The starting design is a helical minibinder of 65 residues, and it has no reliable placement on its target, a thioredoxin domain-containing protein. All structures and binding effects here are computed, and only experiments could confirm them.

Target sequence: MRKRFLFTALALFFLATAESFAQALQRHNLVPEINLPQPNGEKLALSSLRGKYVLVDFWASWCMPCKKENKYLKQAYKEFKGKNFVILSVSIDRPKDKDTWQDAIKIEGMVWHNVWDSDGKTAEKYGVTSIPAPFLIDPEGNLLSQGDNLRANDLMKTLKKYIK

Starting design: MTKEEKFEKERKKIIELYEKYKGRIKNPKIFKFFEELIKVIKSSESNEGYFKMFEYFFDRYILKR

Here is the predicted structure of the unmutated complex.
Amino acid sequence: MRKRFLFTALALFFLATAESFAQALQRHNLVPEINLPQPNGEKLALSSLRGKYVLVDFWASWCMPCKKENKYLKQAYKEFKGKNFVILSVSIDRPKDKDTWQDAIKIEGMVWHNVWDSDGKTAEKYGVTSIPAPFLIDPEGNLLSQGDNLRANDLMKTLKKYIK
Amino acid sequence: MTKEEKFEKERKKIIELYEKYKGRIKNPKIFKFFEELIKVIKSSESNEGYFKMFEYFFDRYILKR
């Protein structure tokens, strides 16, 4: 009687919490917030971009591999900007390089959203240990893909997989 | 001090700092990243961008400064 009652209570508990468990897993896929200044000083929040696919691009003005990736980012921007897609470039340039960062945006033709992680805390929350470091975020703020799947020729393949 | 002398001084400083503290690196992927980065910094392909990459990530993840 004790074992049968306990087993039944555990089964009902699991059935009642199945949706809550799925929601908990969904929350674990939610990426950290970004709320950082743009070149004009006004902050832009990742949460303000809900409803859109967001390619987050961690880079720096001193990063030569990041400059190599810009041609692929421009291609993605051109092809997907009308398909509920935006790019959010997050610079890890330190305060001493603020002017270099702003100049690099112009020189590299980075016409999409640009924000500045001057204290490096946002990159740290994302676990960024090298750059370029791309992350693809769905319209609900959940991580879809990161890393090499979003680099070079694989960027367009991955975007076409998720963005119709 | 000339630009070349500043560059070589910073290269030497980075190499010495890495050798002193590389034993703190517990994650094999992070260790491999820094090993590859130091190889480039030692090479003729080195530039100030690689110095800044080293400083940024080594300070934050290894020295925690």

Each trial alters the baseline, meaning the best design so far. Every change is in the binder.

Problem: With no settled pose, the contacts of D59 in helix 3 are unknown. What does D59->I do?

Solution: Predicted binding is reduced. Replacing the acid with a branched hydrocarbon leaves the placement uncertain, so no contact explains the loss.

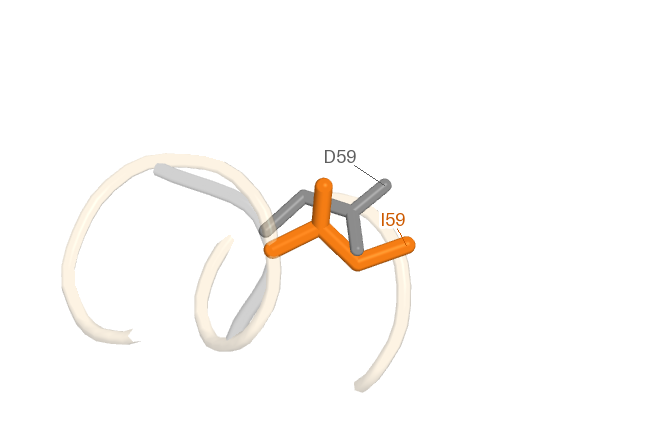
D59->I, with the old side chain gray and the new one orange; target residues, blue in other close-ups, are too distant to draw. Each close-up shows one of several predicted models, with close polar atoms joined by dashes; the text follows the consensus of the predictions, so the two can differ.

Problem: F33->Y adds a hydroxyl in helix 2, and R60->E reverses a charge in helix 3. Neither position has known partners. How does the pair fare?

Solution: The modelled interaction gets weaker. The pose stays unresolved, and neither change can be singled out.

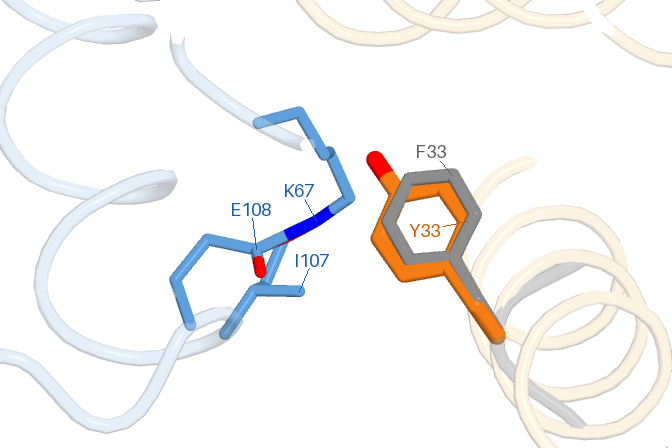
F33->Y, with target K67, I107 and E108.

Problem: What if R60 alone is replaced, by the short, nonpolar side chain of R60->V?

Solution: This also reduces predicted binding, with no trustworthy structure to show why.

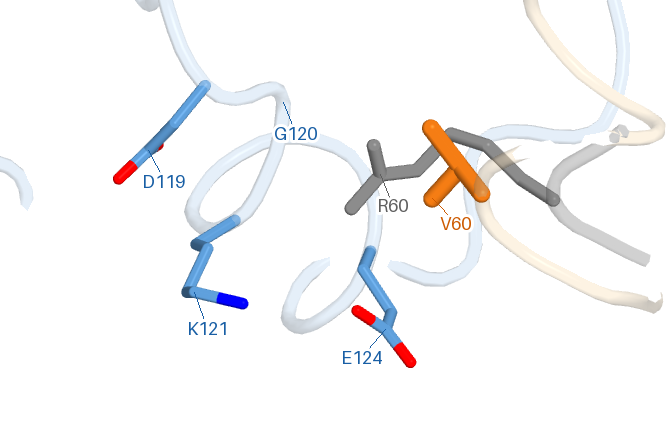
R60->V, with target D119, G120, K121 and E124.

Problem: Y56->Q and R60->M remove a ring and a charge from helix 3, whose contacts remain undefined. What follows?

Solution: The result is a weaker modelled interaction. The binder still finds no definite site, leaving the cause open.

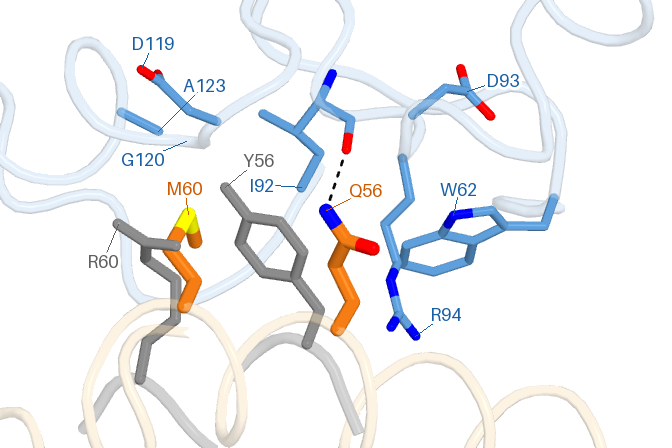
Y56->Q and R60->M, with target residues including W62, I92, R94 and D119.

Problem: On the same helix, E55->K reverses a charge and F57->Y adds a hydroxyl. Which way does the prediction move?

Solution: Predicted binding is reduced. Without a dependable pose, the loss cannot be traced to either change.

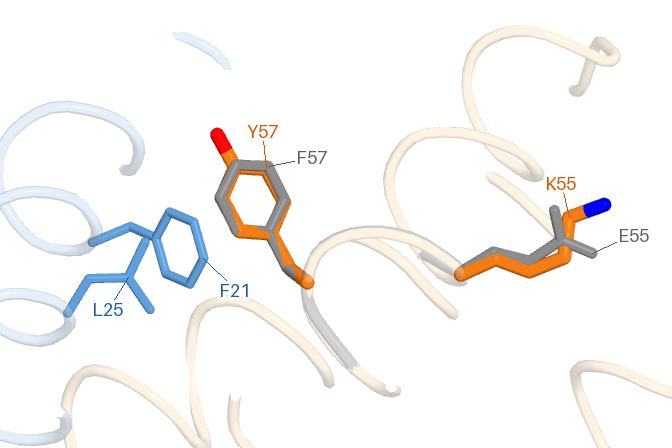
F57->Y and E55->K, with target F21 and L25.

Problem: F58->H puts a smaller, more polar ring at another helix 3 position with no known partner. What is the effect?

Solution: Predicted binding is improved, and H58 enters the baseline. The binder now adopts a defined pose, with helix 3 against the target. H58 itself makes no lasting contact, so its effect may be indirect, perhaps through how the binder's helices pack.

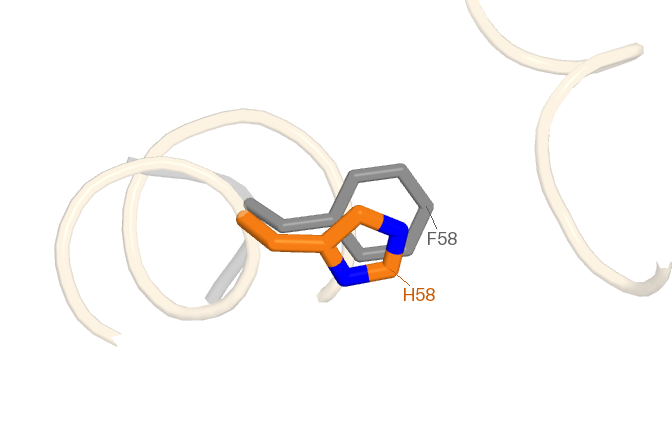
F58->H, with no target residue near enough to draw.

Problem: In helix 3, M53 rests against target W62 and C63. Binder R60 hydrogen-bonds to the target's D119 backbone and touches its G120, while lying near its positive R94. What do M53->Y and R60->N do?

Solution: The modelled interaction gets much weaker, and the pose becomes uncertain. Tyrosine may fit poorly, or asparagine may be too short to reach the backbone.

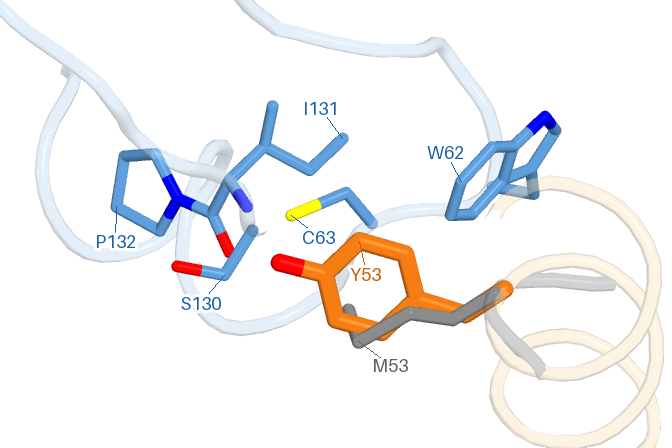
M53->Y, with target W62, C63, S130, I131 and P132.

Problem: M53->E alone replaces the methionine beside target W62 and C63 with an acid. How does the design respond?

Solution: Predicted binding is reduced, and no clear placement survives. A carboxylate probably pays too much to shed water against these largely nonpolar residues.

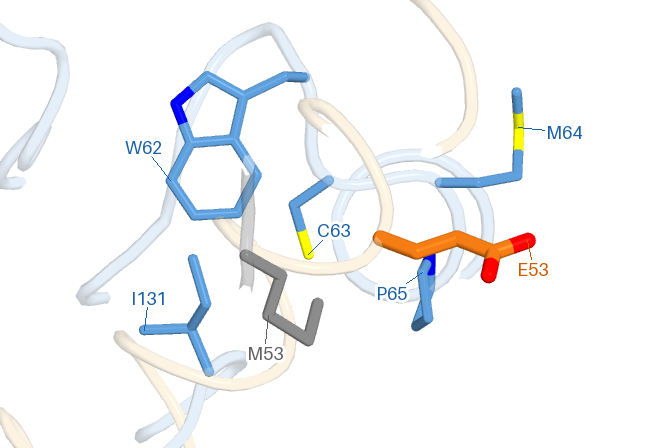
M53->E, with target W62, C63, M64, P65 and I131.

Problem: Binder N47 lies in a loop and has no persistent target contact. Does N47->E matter?

Solution: It greatly reduces predicted binding and unsettles the pose. The contacts do not explain this, though asparagine may support a loop shape that positions helix 3.

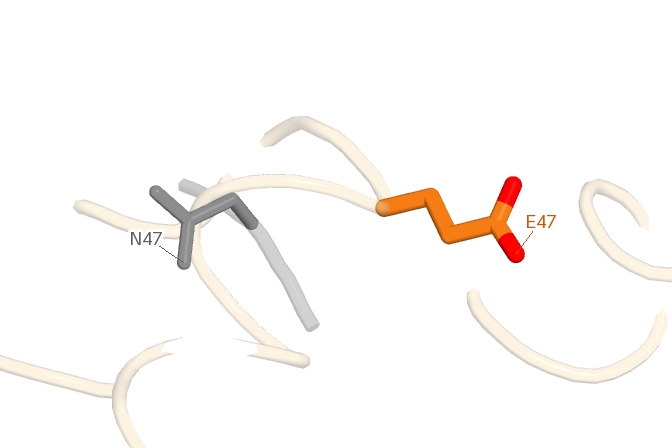
N47->E, with no target residue within drawing range.

Problem: Binder D59 forms a salt bridge with target R94. Y61, also in helix 3, lies against target V128 and T129 and hydrogen-bonds to the V128 backbone. What comes of D59->Q with Y61->L?

Solution: The modelled interaction becomes far weaker, with no reliable pose. Glutamine lacks the charge and leucine the hydroxyl, but this trial alone cannot apportion the loss.

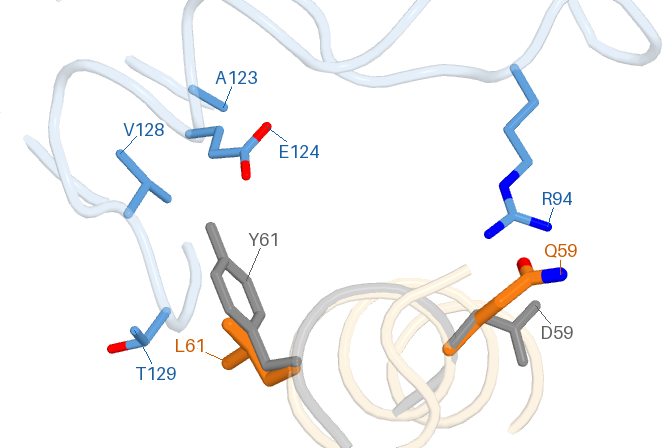
Y61->L and D59->Q, with target R94, A123, E124, V128 and T129.

Problem: F57 in helix 3 nestles against target I92, V128, T129, S130 and I131. What happens with F57->S?

Solution: Predicted binding is sharply reduced, and the placement turns doubtful. Small, polar serine presumably cannot cover the mostly hydrophobic patch that the ring buries.

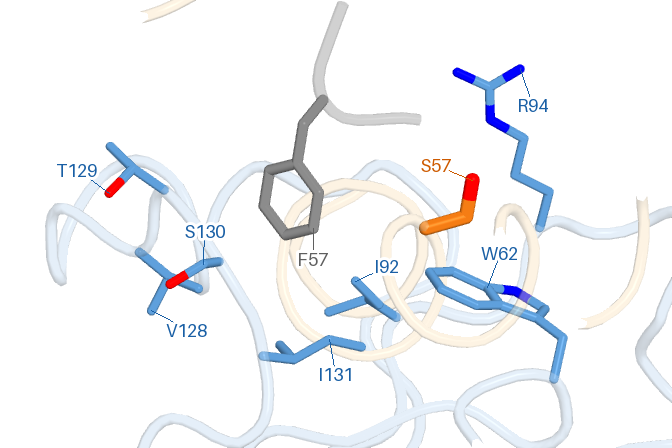
F57->S, with target residues including I92, V128 and I131.

Problem: G49 in helix 3 only grazes target W62. How does the added bulk of G49->W play out?

Solution: The modelled interaction gets weaker, and the binder's position is no longer clear. There may be too little room for an indole ring here.

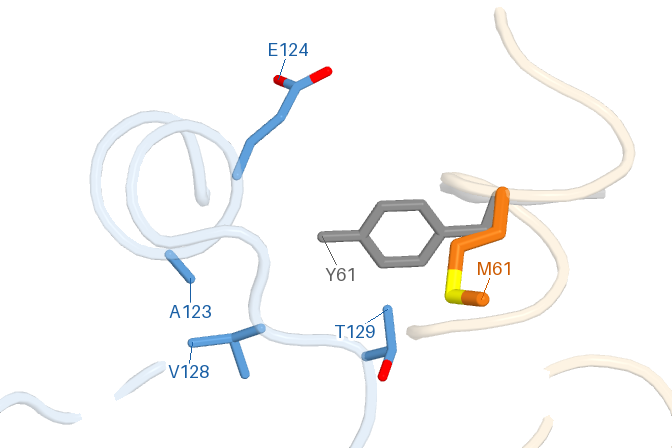
G49->W, with target W62, C63, M64, P65 and I131.

Problem: Binder E55 just brushes target R94, while Y61 has its hydrogen bond and packing at target V128 and T129. What about E55->M with Y61->M?

Solution: Predicted binding is essentially unchanged, so the baseline stays. M55 has no stable partner, M61 touches only T129, and the salt bridge from D59 to target R94 disappears. Either the lost contacts matter little or something offsets them.

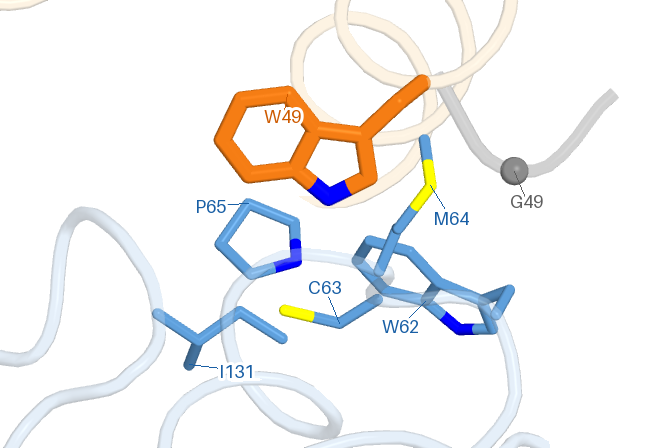
Y61->M, with target A123, E124, V128 and T129.

Problem: I30 in helix 2 touches target T129, and F57 covers the patch around target I92 and I131. What results from I30->V and F57->L, both smaller but still nonpolar?

Solution: There is a large reduction in predicted binding, and the pose is uncertain. As with serine, position 57 may be underfilled, although the shorter V30 could contribute.

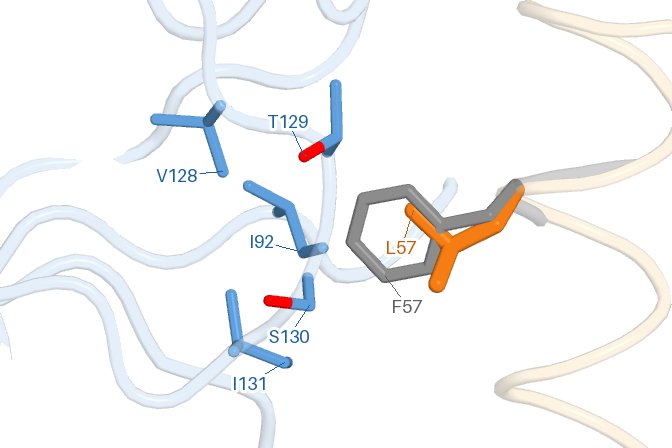
F57->L, with target I92, V128, T129, S130 and I131.

Problem: D59->W exchanges the acid paired with target R94 for a large aromatic group. What is the outcome?

Solution: The modelled interaction gets much weaker, and the binder loses its defined placement. Since the double methionine variant tolerates a broken salt bridge, tryptophan's bulk or the missing negative charge may matter more than that one contact.

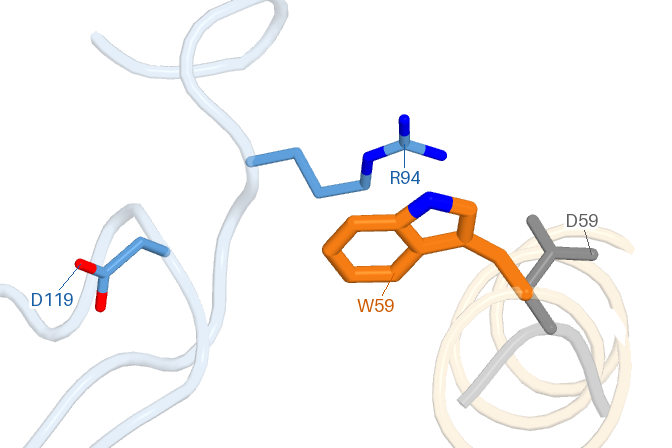
D59->W, with target R94 and D119.

Problem: Binder R60 reaches the target's D119 backbone and G120, but sits near the like charge of target R94. How does R60->D fare?

Solution: Predicted binding is greatly reduced, with no settled pose. Any relief of repulsion seems outweighed: aspartate is short, cannot donate arginine's hydrogen bond, and may be repelled by target D119 and E124.

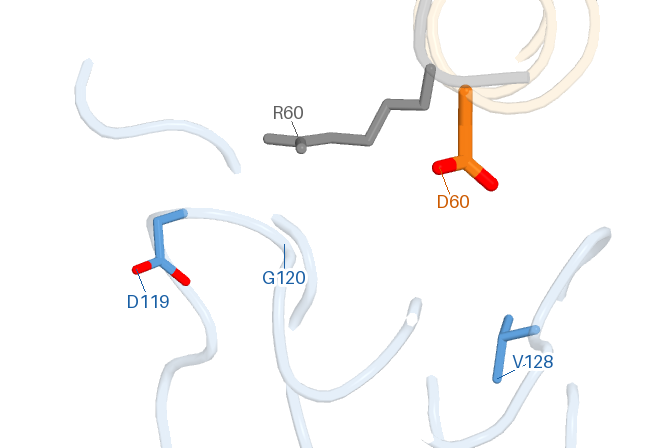
R60->D, with target D119, G120 and V128.

Problem: Y61 hydrogen-bonds to the target's V128 backbone and leans on V128 and T129. What does Y61->L do by itself?

Solution: The modelled interaction gets stronger, and L61 joins H58 in the baseline. Leucine touches only T129, so the contacts offer no clear reason; it may fit more easily or stabilize the helix. The earlier loss with D59->Q and Y61->L now points to D59->Q, at least in that pairing.

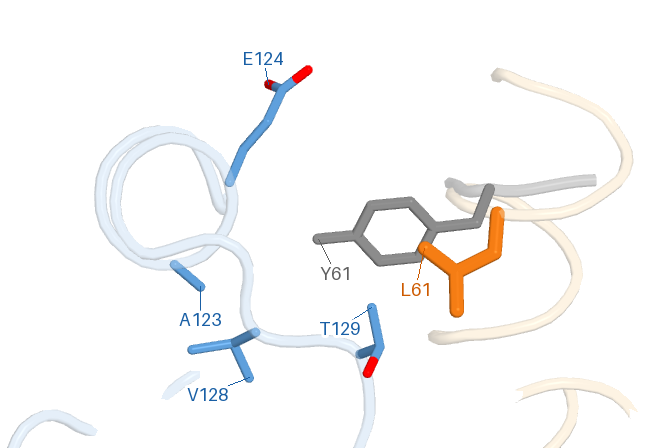
Y61->L, with target A123, E124, V128 and T129.

Problem: In helix 2, F31 has no consistent target contact, and F33 lies against target S130. What follows from F31->R and F33->N?

Solution: Predicted binding is greatly improved, and both changes are kept. N33 hydrogen-bonds to target T129, while R31 finds no regular partner. Elsewhere, binder R60 gains a salt bridge with target E124, and M53 parts from target C63. A small amide plausibly suits this hydroxyl-bearing loop, and arginine may suit a solvent-facing position, but their contributions cannot be separated.

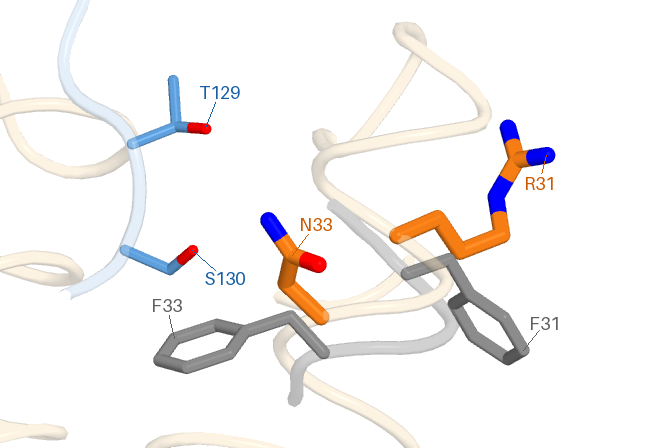
F33->N and F31->R, with target T129 and S130.

Problem: Binder M53 now contacts only target W62. What does M53->W bring?

Solution: It weakens the modelled interaction. W53 touches both W62 and S130 of the target, but N33 loses its hydrogen bond to T129. The larger ring may disturb the fit along that loop.

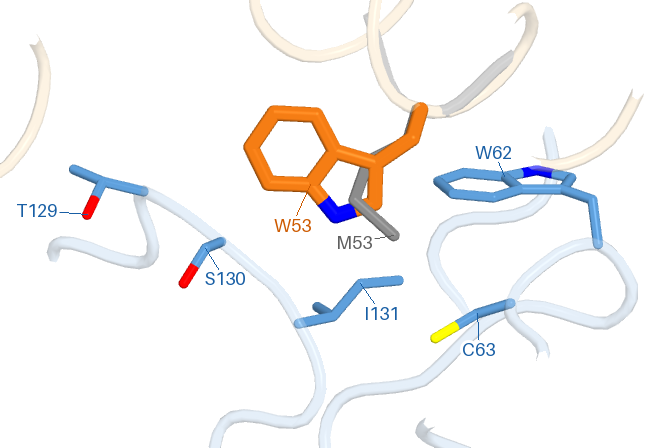
M53->W, with target W62, C63, T129, S130 and I131.

The best design overall carries F31->R, F33->N, F58->H and Y61->L. Its predicted binding is greatly improved over the start, and its modelled interface is well defined.

Final design: MTKEEKFEKERKKIIELYEKYKGRIKNPKIRKNFEELIKVIKSSESNEGYFKMFEYFHDRLILKR

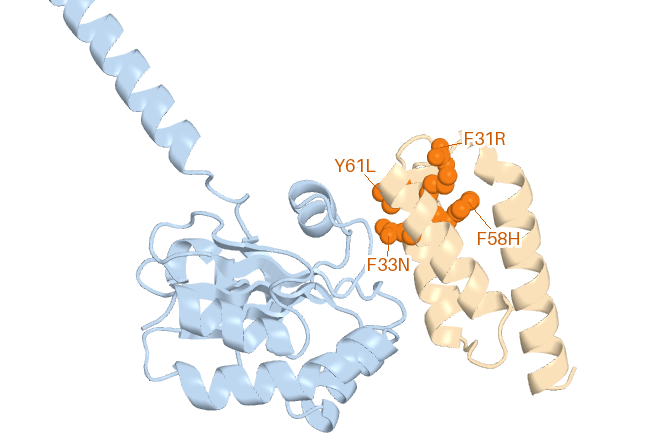
The final complex, with the target pale blue, the binder pale orange and the side chains that differ from the start as orange spheres.

The predictions favor an interface carried by helix 3, with a nonpolar center. Binder F57 covers target I92 and the stretch from V128 to I131, Y56 lies against target W62, I92 and R94, and a flexible M53 meets W62. Complementary charges surround these: binder K52 pairs with target D97, D59 with target R94, and the long R60 with target E124, while also hydrogen-bonding to the target backbone at D119 and G120. Target T129 takes aliphatic packing from binder I30 and L61 and a hydrogen bond from N33. Away from direct contact, the models prefer histidine at 58 and asparagine at 47.

The predictions argue against shrinking F57 to serine, placing an acid or a bulky ring at 53, crowding position 49, and replacing the charged side chains at 59 and 60.